Biochemist: The target is nitrogen regulatory protein P-II from Gammaproteobacteria: MKLITALLHHVRVTAVIDALNDAGYRNLNLQDVKGTLKPLGDFELTYSSEARLVISEVQLSLPCEDSDVESITRIIREAGRIGNDVCGWVYVSAIEQALPIGGS

The starting minibinder is: MTEDEVLDLAGAVLDKQTPEIRYRLLEIIPDPNVPGGFLAVLMVFDKEAKSAEPKSFNPEELIALN

The predicted pose of the binder on its target:
């Protein structure tokens, strides 16, 4: 079992959620965060404070079966895209144990 | 023009940045002067002016930057 974690530009979050829901992936967690989406260059750091370079992101996470990792990461990377440059990250990590609260 | 189309235009502007002028997308907002219209808010880094300023761009302005 894997945990998919995505850091997205906030303007793409609805597109990503809709694409995941359409593919049947509906157990999502969302957290509003601040970040840079990609490493900042010397140019940006020279002419702005770090606070002005930090943007609104959404951290999206969902557990999935190993067989779903390729499909879920593809959906997120396609729907979360803005232009051709790096605009976020998708992390895949192992879940050692997942236990429902309720549901017995 | 839809929000997604304005996002695509903004993405194209980000792809055209140069060592002299760079951009970061901050948000997409409704255009207060155009019903159903949208603006892209970009942080503009200008090396010559030594500045970093947020600016709002309508679709025509985004197209002109491409």
């Amino acid at each position: 079992m894997k945990l998919i974690t995505a850091l997205l530009h906030h303007v793409r979050v609805t597109a990503v959620i809709d694409a995941l829901n359409d593919a049947g992936y509906r157990n999502l967690n969302l957290q509003d965060v601040k970040g840079t989406l990609k490493p900042l260059g010397d140019f940006e750091l020279t002419y702005s404070s770090e606070a002005r370079l930090v943007i609104s992101e959404v951290q999206l996470s969902l557990p999935c079966e190993d067989s779903d990792v390729e499909s879920i990461t593809r959906i997120i990377r396609e729907a979360g895209r803005i232009g051709n440059d790096v605009c976020g990250w998708v992390y895949v990590s192992a879940i050692e144990q997942a236990l429902p609260i309720g549901g017995s | 023009m839809t929000e997604d189309e304005v996002l695509d235009l903004a993405g194209a502007v980000l792809d055209k940045q140069t060592p002299e002028i760079r951009y970061r997308l901050l948000e997409i907002i409704p255009d207060p002067n155009v019903p159903g219209g949208f603006l892209a808010v970009l942080m503009v880094f200008d090396k010559e002016a030594k500045s970093a300023e947020p600016k709002s761009f309508n679709p025509e302005e985004l197209i002109a930057l491409n």

Structural biologist: Every structure and outcome here is computed, and none comes from a binding measurement.

Biochemist: What does E27D do to the binder?

Structural biologist: It is predicted to strengthen binding, and this variant becomes the running best. On the binder's first strand, E27 only grazes target H10 and V11, while aspartate brushes those and H9. The charge is unchanged, so the shorter side chain may simply fit better beside the histidines.

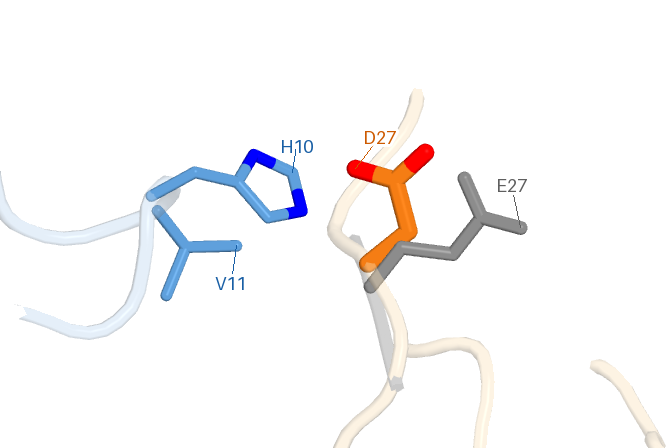
Close-up of E27D, with the old side chain in gray, the new one in orange, and target H10 and V11 in blue. Here and below, any dashes link polar atoms that lie close in one sampled model; the description keeps to bonds found in a majority of the models.

Biochemist: With D27 in place, how does K50F fare?

Structural biologist: Predicted binding is about the same, so K50 stays. Lysine and phenylalanine both rest against target Y47 from the third strand, and the ring brings no evident advantage. In this variant, binder R22 also comes near the similarly charged target K38.

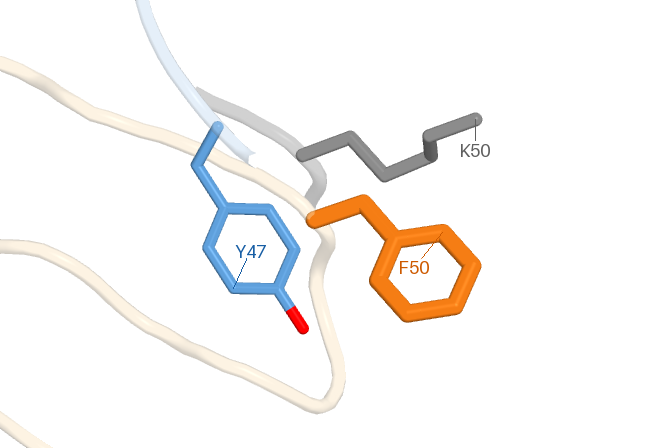
The K50F substitution beside target Y47.

Biochemist: What about R24K?

Structural biologist: The predicted effect is neutral, and R24 is kept. This first-strand arginine hydrogen-bonds to the backbone of target T36 and L53. Lysine bonds to the backbone of target R52 and L53 and lies against I55, while binder F45 loses its contact with L53. The gains and losses may cancel.

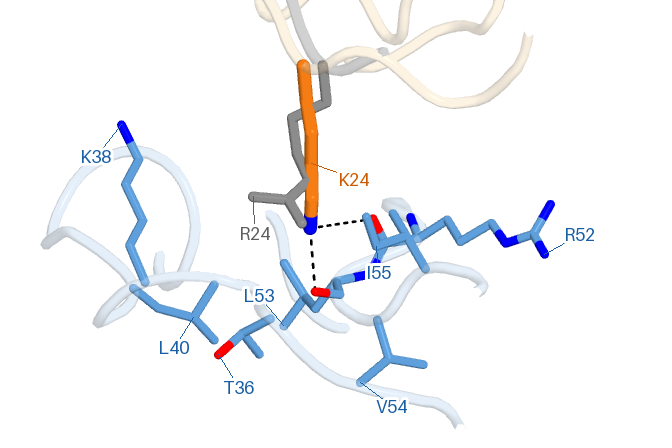
R24K with target T36, K38, L40, R52, L53, V54 and I55.

Biochemist: And P30D?

Structural biologist: That variant is expected to be a stronger binder, so D30 joins D27 in the running best. Neither proline nor aspartate makes a lasting contact with the target from this first-strand position, so the contacts don't explain the gain.

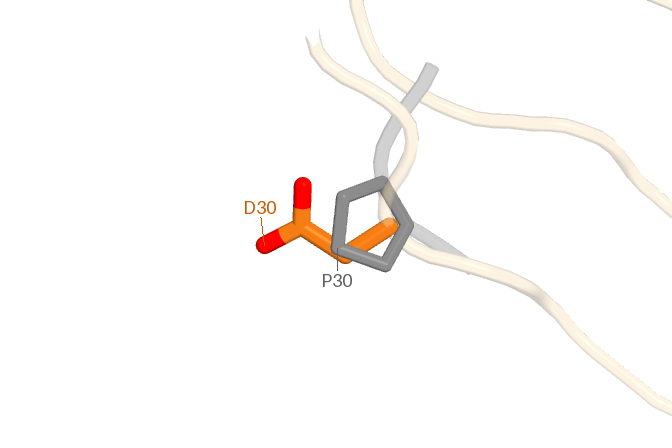
Close-up of P30D, with no target residue near enough to be drawn.

Biochemist: What happens with D15S?

Structural biologist: It is predicted to weaken binding, and D15 remains. From the first helix, aspartate sits against target G83 and N84, hydrogen-bonding to both the backbone and the side chain of N84. Serine keeps only the backbone bond, probably because it is too short to engage the rest of that loop.

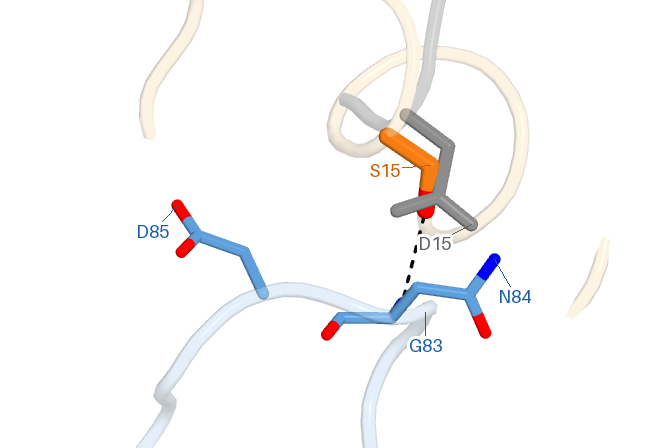
D15S alongside target G83, N84 and D85.

Biochemist: How does G11W compare with the running best?

Structural biologist: The predicted effect is strongly negative, so glycine stays. G11, on the first helix, lightly touches target I82 and G83. The tryptophan variant cannot be placed reliably on the target, so its contacts are unknown. My inference is that the helix passes too close to that loop to accommodate a bulky ring.

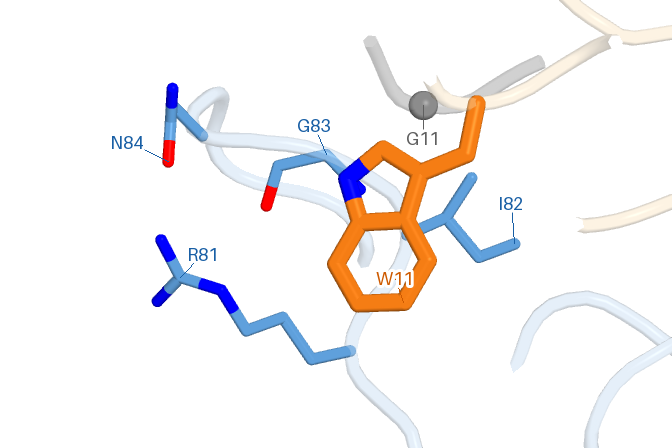
G11W with target R81, I82, G83 and N84.

Biochemist: What does D27N do?

Structural biologist: It leaves predicted binding essentially unchanged, and D27 is retained. In the model of the current running best, D27 hydrogen-bonds to target H10, whereas asparagine just skims H10 and V11. Neither that bond nor the charge seems essential. Since aspartate and asparagine are similar in size and glutamate is longer, length may matter more here.

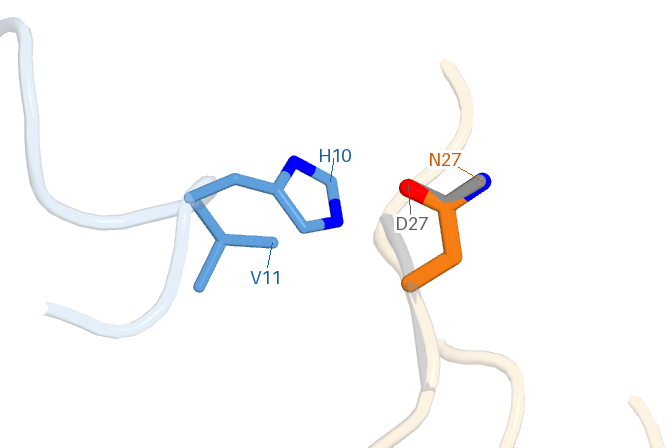
D27N next to target H10 and V11.

Biochemist: How does A52M turn out?

Structural biologist: No real change in binding is expected, so A52 stays. This third-strand alanine contacts target Y47 and hydrogen-bonds through its backbone to target R52. Methionine keeps those interactions, adding contact with target S48 and a backbone-to-backbone bond with Y47.

Other binder residues shift too. I21 meets target F43, R22 trades F43 for a salt bridge with target D85, R24 gains target K38 but loses its bond to the L53 backbone, and F45 leaves target E44. The larger side chain appears to rearrange the interface without improving it.

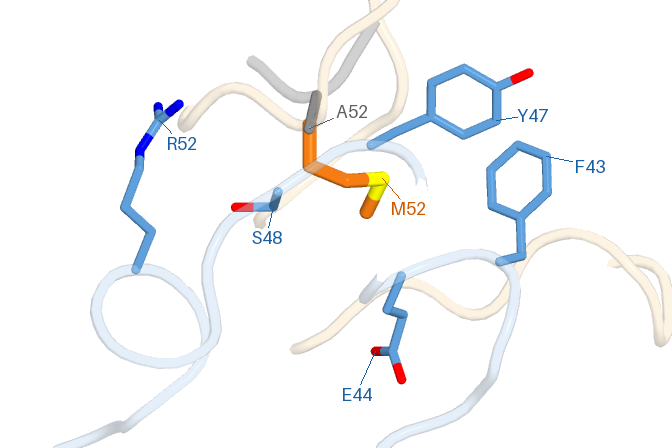
A52M among target F43, E44, Y47, S48 and R52.

Biochemist: What is the effect of L7I?

Structural biologist: The predicted effect is positive, and I7 is carried forward with D27 and D30. Leucine on the first helix lies against target V11 and R12. Isoleucine holds on to both and also reaches target I82. Branching closer to the backbone probably lets it fill this largely hydrophobic patch more snugly.

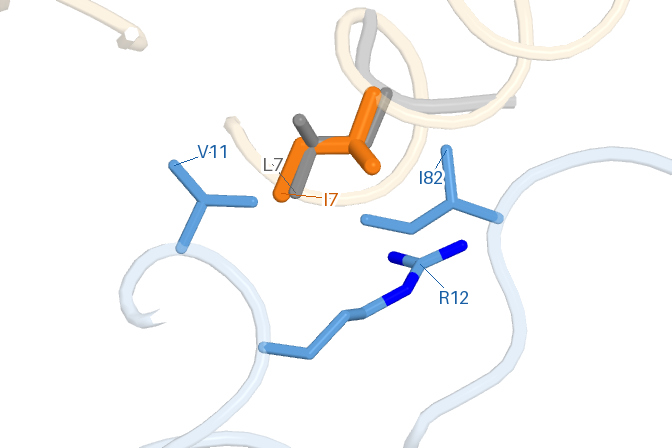
L7I with target V11, R12 and I82.

Biochemist: And L25F?

Structural biologist: This variant is expected to be a weaker binder, so L25 is kept. Either residue hydrogen-bonds to target H9 through the backbone of the first strand. Leucine's side chain nestles against target H9 and I82, whereas phenylalanine lies against V11 and I82. Losing the fit against H9 may be the cost, which suggests that shape matters as well as hydrophobicity.

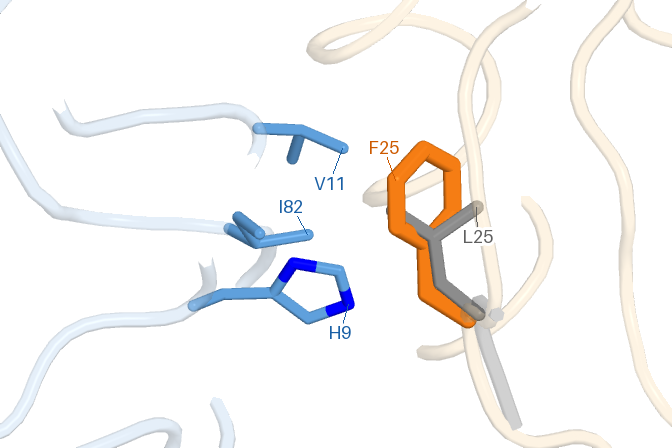
L25F beside target H9, V11 and I82.

Biochemist: What comes of P19D?

Structural biologist: Predicted binding hardly moves, and P19 remains. Proline and aspartate alike only brush target F43 from a binder loop, so there is probably little interaction to gain or lose.

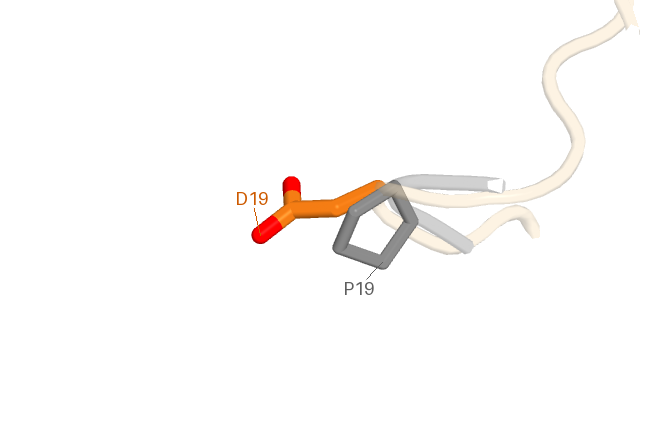
The P19D substitution, with no target residue close enough to show.

Biochemist: How about F45Q?

Structural biologist: It is expected to bind about as well as the running best, which keeps F45. On the second strand, phenylalanine presses against target F43, E44 and L53. Glutamine gives up L53 but still touches F43 and E44, and it hydrogen-bonds to their backbone and that of target T46. Meanwhile, binder R24 swaps its bond to the target backbone at T36 for one at R52. Polar bonds may make up for the lost ring.

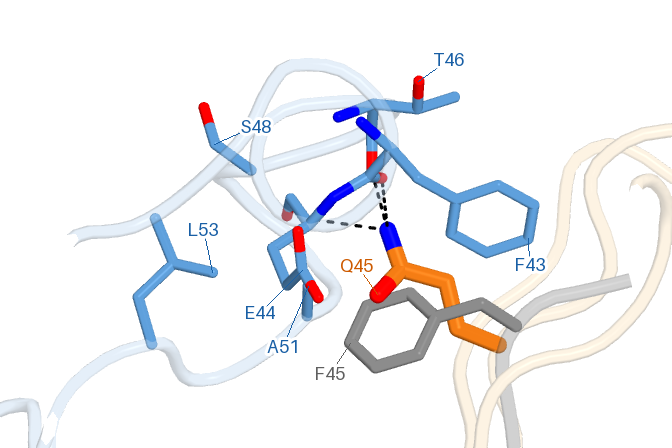
F45Q with target F43, E44, T46, S48, A51 and L53.

Biochemist: What does S51L do?

Structural biologist: Its predicted effect is negligible, so S51 stays. Serine on the third strand is only in glancing contact with target Y47, and leucine finds no consistent partner. Extra hydrophobic surface presumably offers little when it has nothing to lie against.

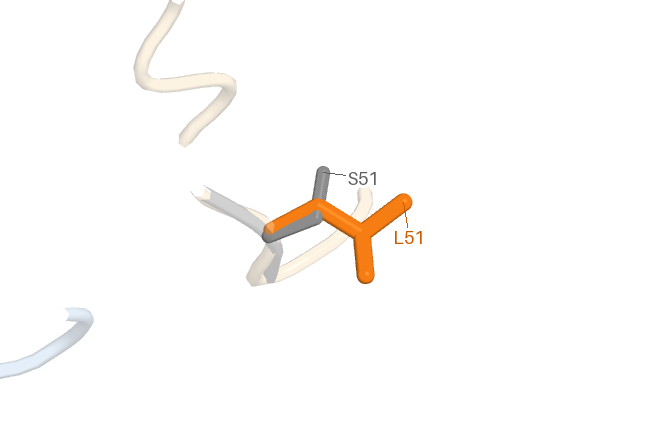
Close-up of S51L, with no target residue within drawing range.

Biochemist: How does R22Q fare?

Structural biologist: Binding is predicted to be much the same, and R22 is retained. In the running best, this first-strand arginine leans on target F43 and forms a salt bridge with E44. Glutamine keeps the F43 contact, while binder R24 takes over the pairing with E44, which may compensate.

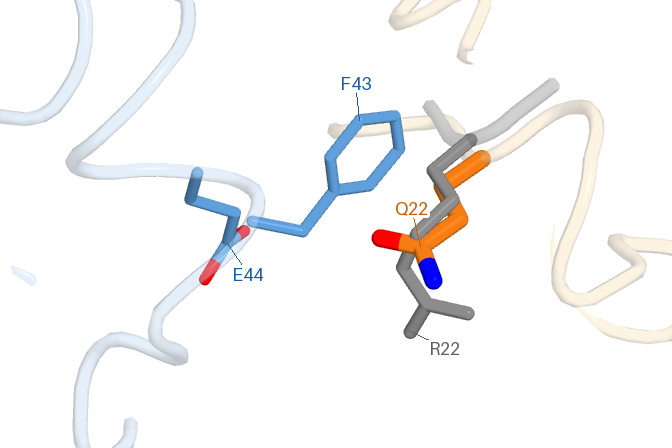
R22Q near target F43 and E44.

Biochemist: And R22I at the same position?

Structural biologist: The predicted effect is again neutral, so arginine stays. Isoleucine loses the F43 contact and the salt bridge, and simply rests against target E44. No replacement bridge appears this time, so the two substitutions together suggest that the charge pair is dispensable.

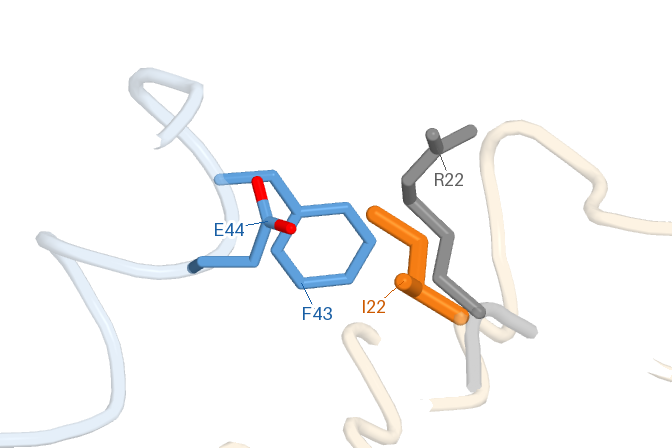
R22I near target F43 and E44.

Biochemist: What happens with K50L?

Structural biologist: No appreciable difference in binding is predicted, and K50 is kept. Lysine lies along target Y47, which leucine scarcely reaches. With lysine, phenylalanine and leucine all comparable, this contact probably contributes little.

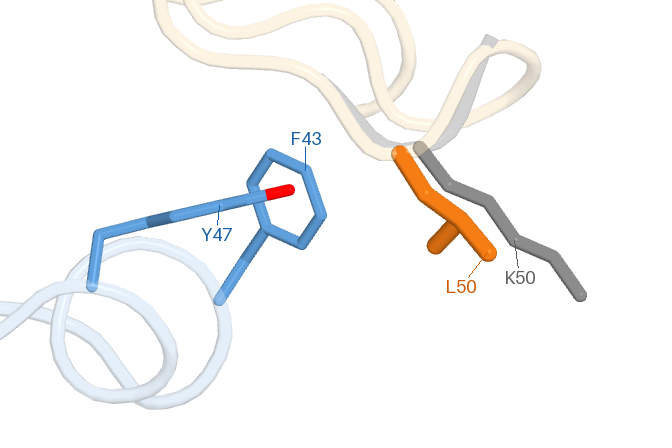
K50L with target F43 and Y47.

Biochemist: Which design is best overall?

Structural biologist: The variant carrying L7I+E27D+P30D, which is expected to be a much stronger binder than the start and has a confidently modelled interface. Its sequence is: MTEDEVIDLAGAVLDKQTPEIRYRLLDIIDDPNVPGGFLAVLMVFDKEAKSAEPKSFNPEELIALN

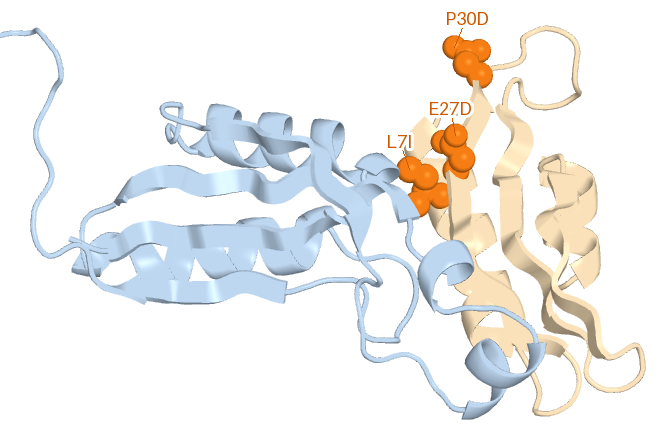
The whole final complex, with the target in pale blue, the binder in pale orange, and the side chains changed by L7I+E27D+P30D as orange spheres.

Biochemist: So what does this target want from a binder?

Structural biologist: The predictions favor a close fit around target H9 to R12 and the loop from I82 to N84. On the binder's first helix, that means isoleucine at position 7, tiny glycine at 11, and aspartate at 15 to hydrogen-bond with target N84. Binder D4 and D8 form modelled salt bridges with target R12, though neither is varied here.

On the first strand, they favor leucine at 25, a short polar side chain at 27, and aspartate over proline at 30, for reasons that remain unclear. The backbone of binder L25 and L26 bonds to target H9 and H10, and binder I28 covers target V11.

The side facing target F43, E44, Y47 and L53 looks more forgiving, since the single substitutions at binder positions 19, 22, 24, 45, 50, 51 and 52 leave predicted binding about level, even when they add contacts. What the predictions advise against is tryptophan's bulk at 11, shortening 15 to serine, and a phenylalanine ring at 25.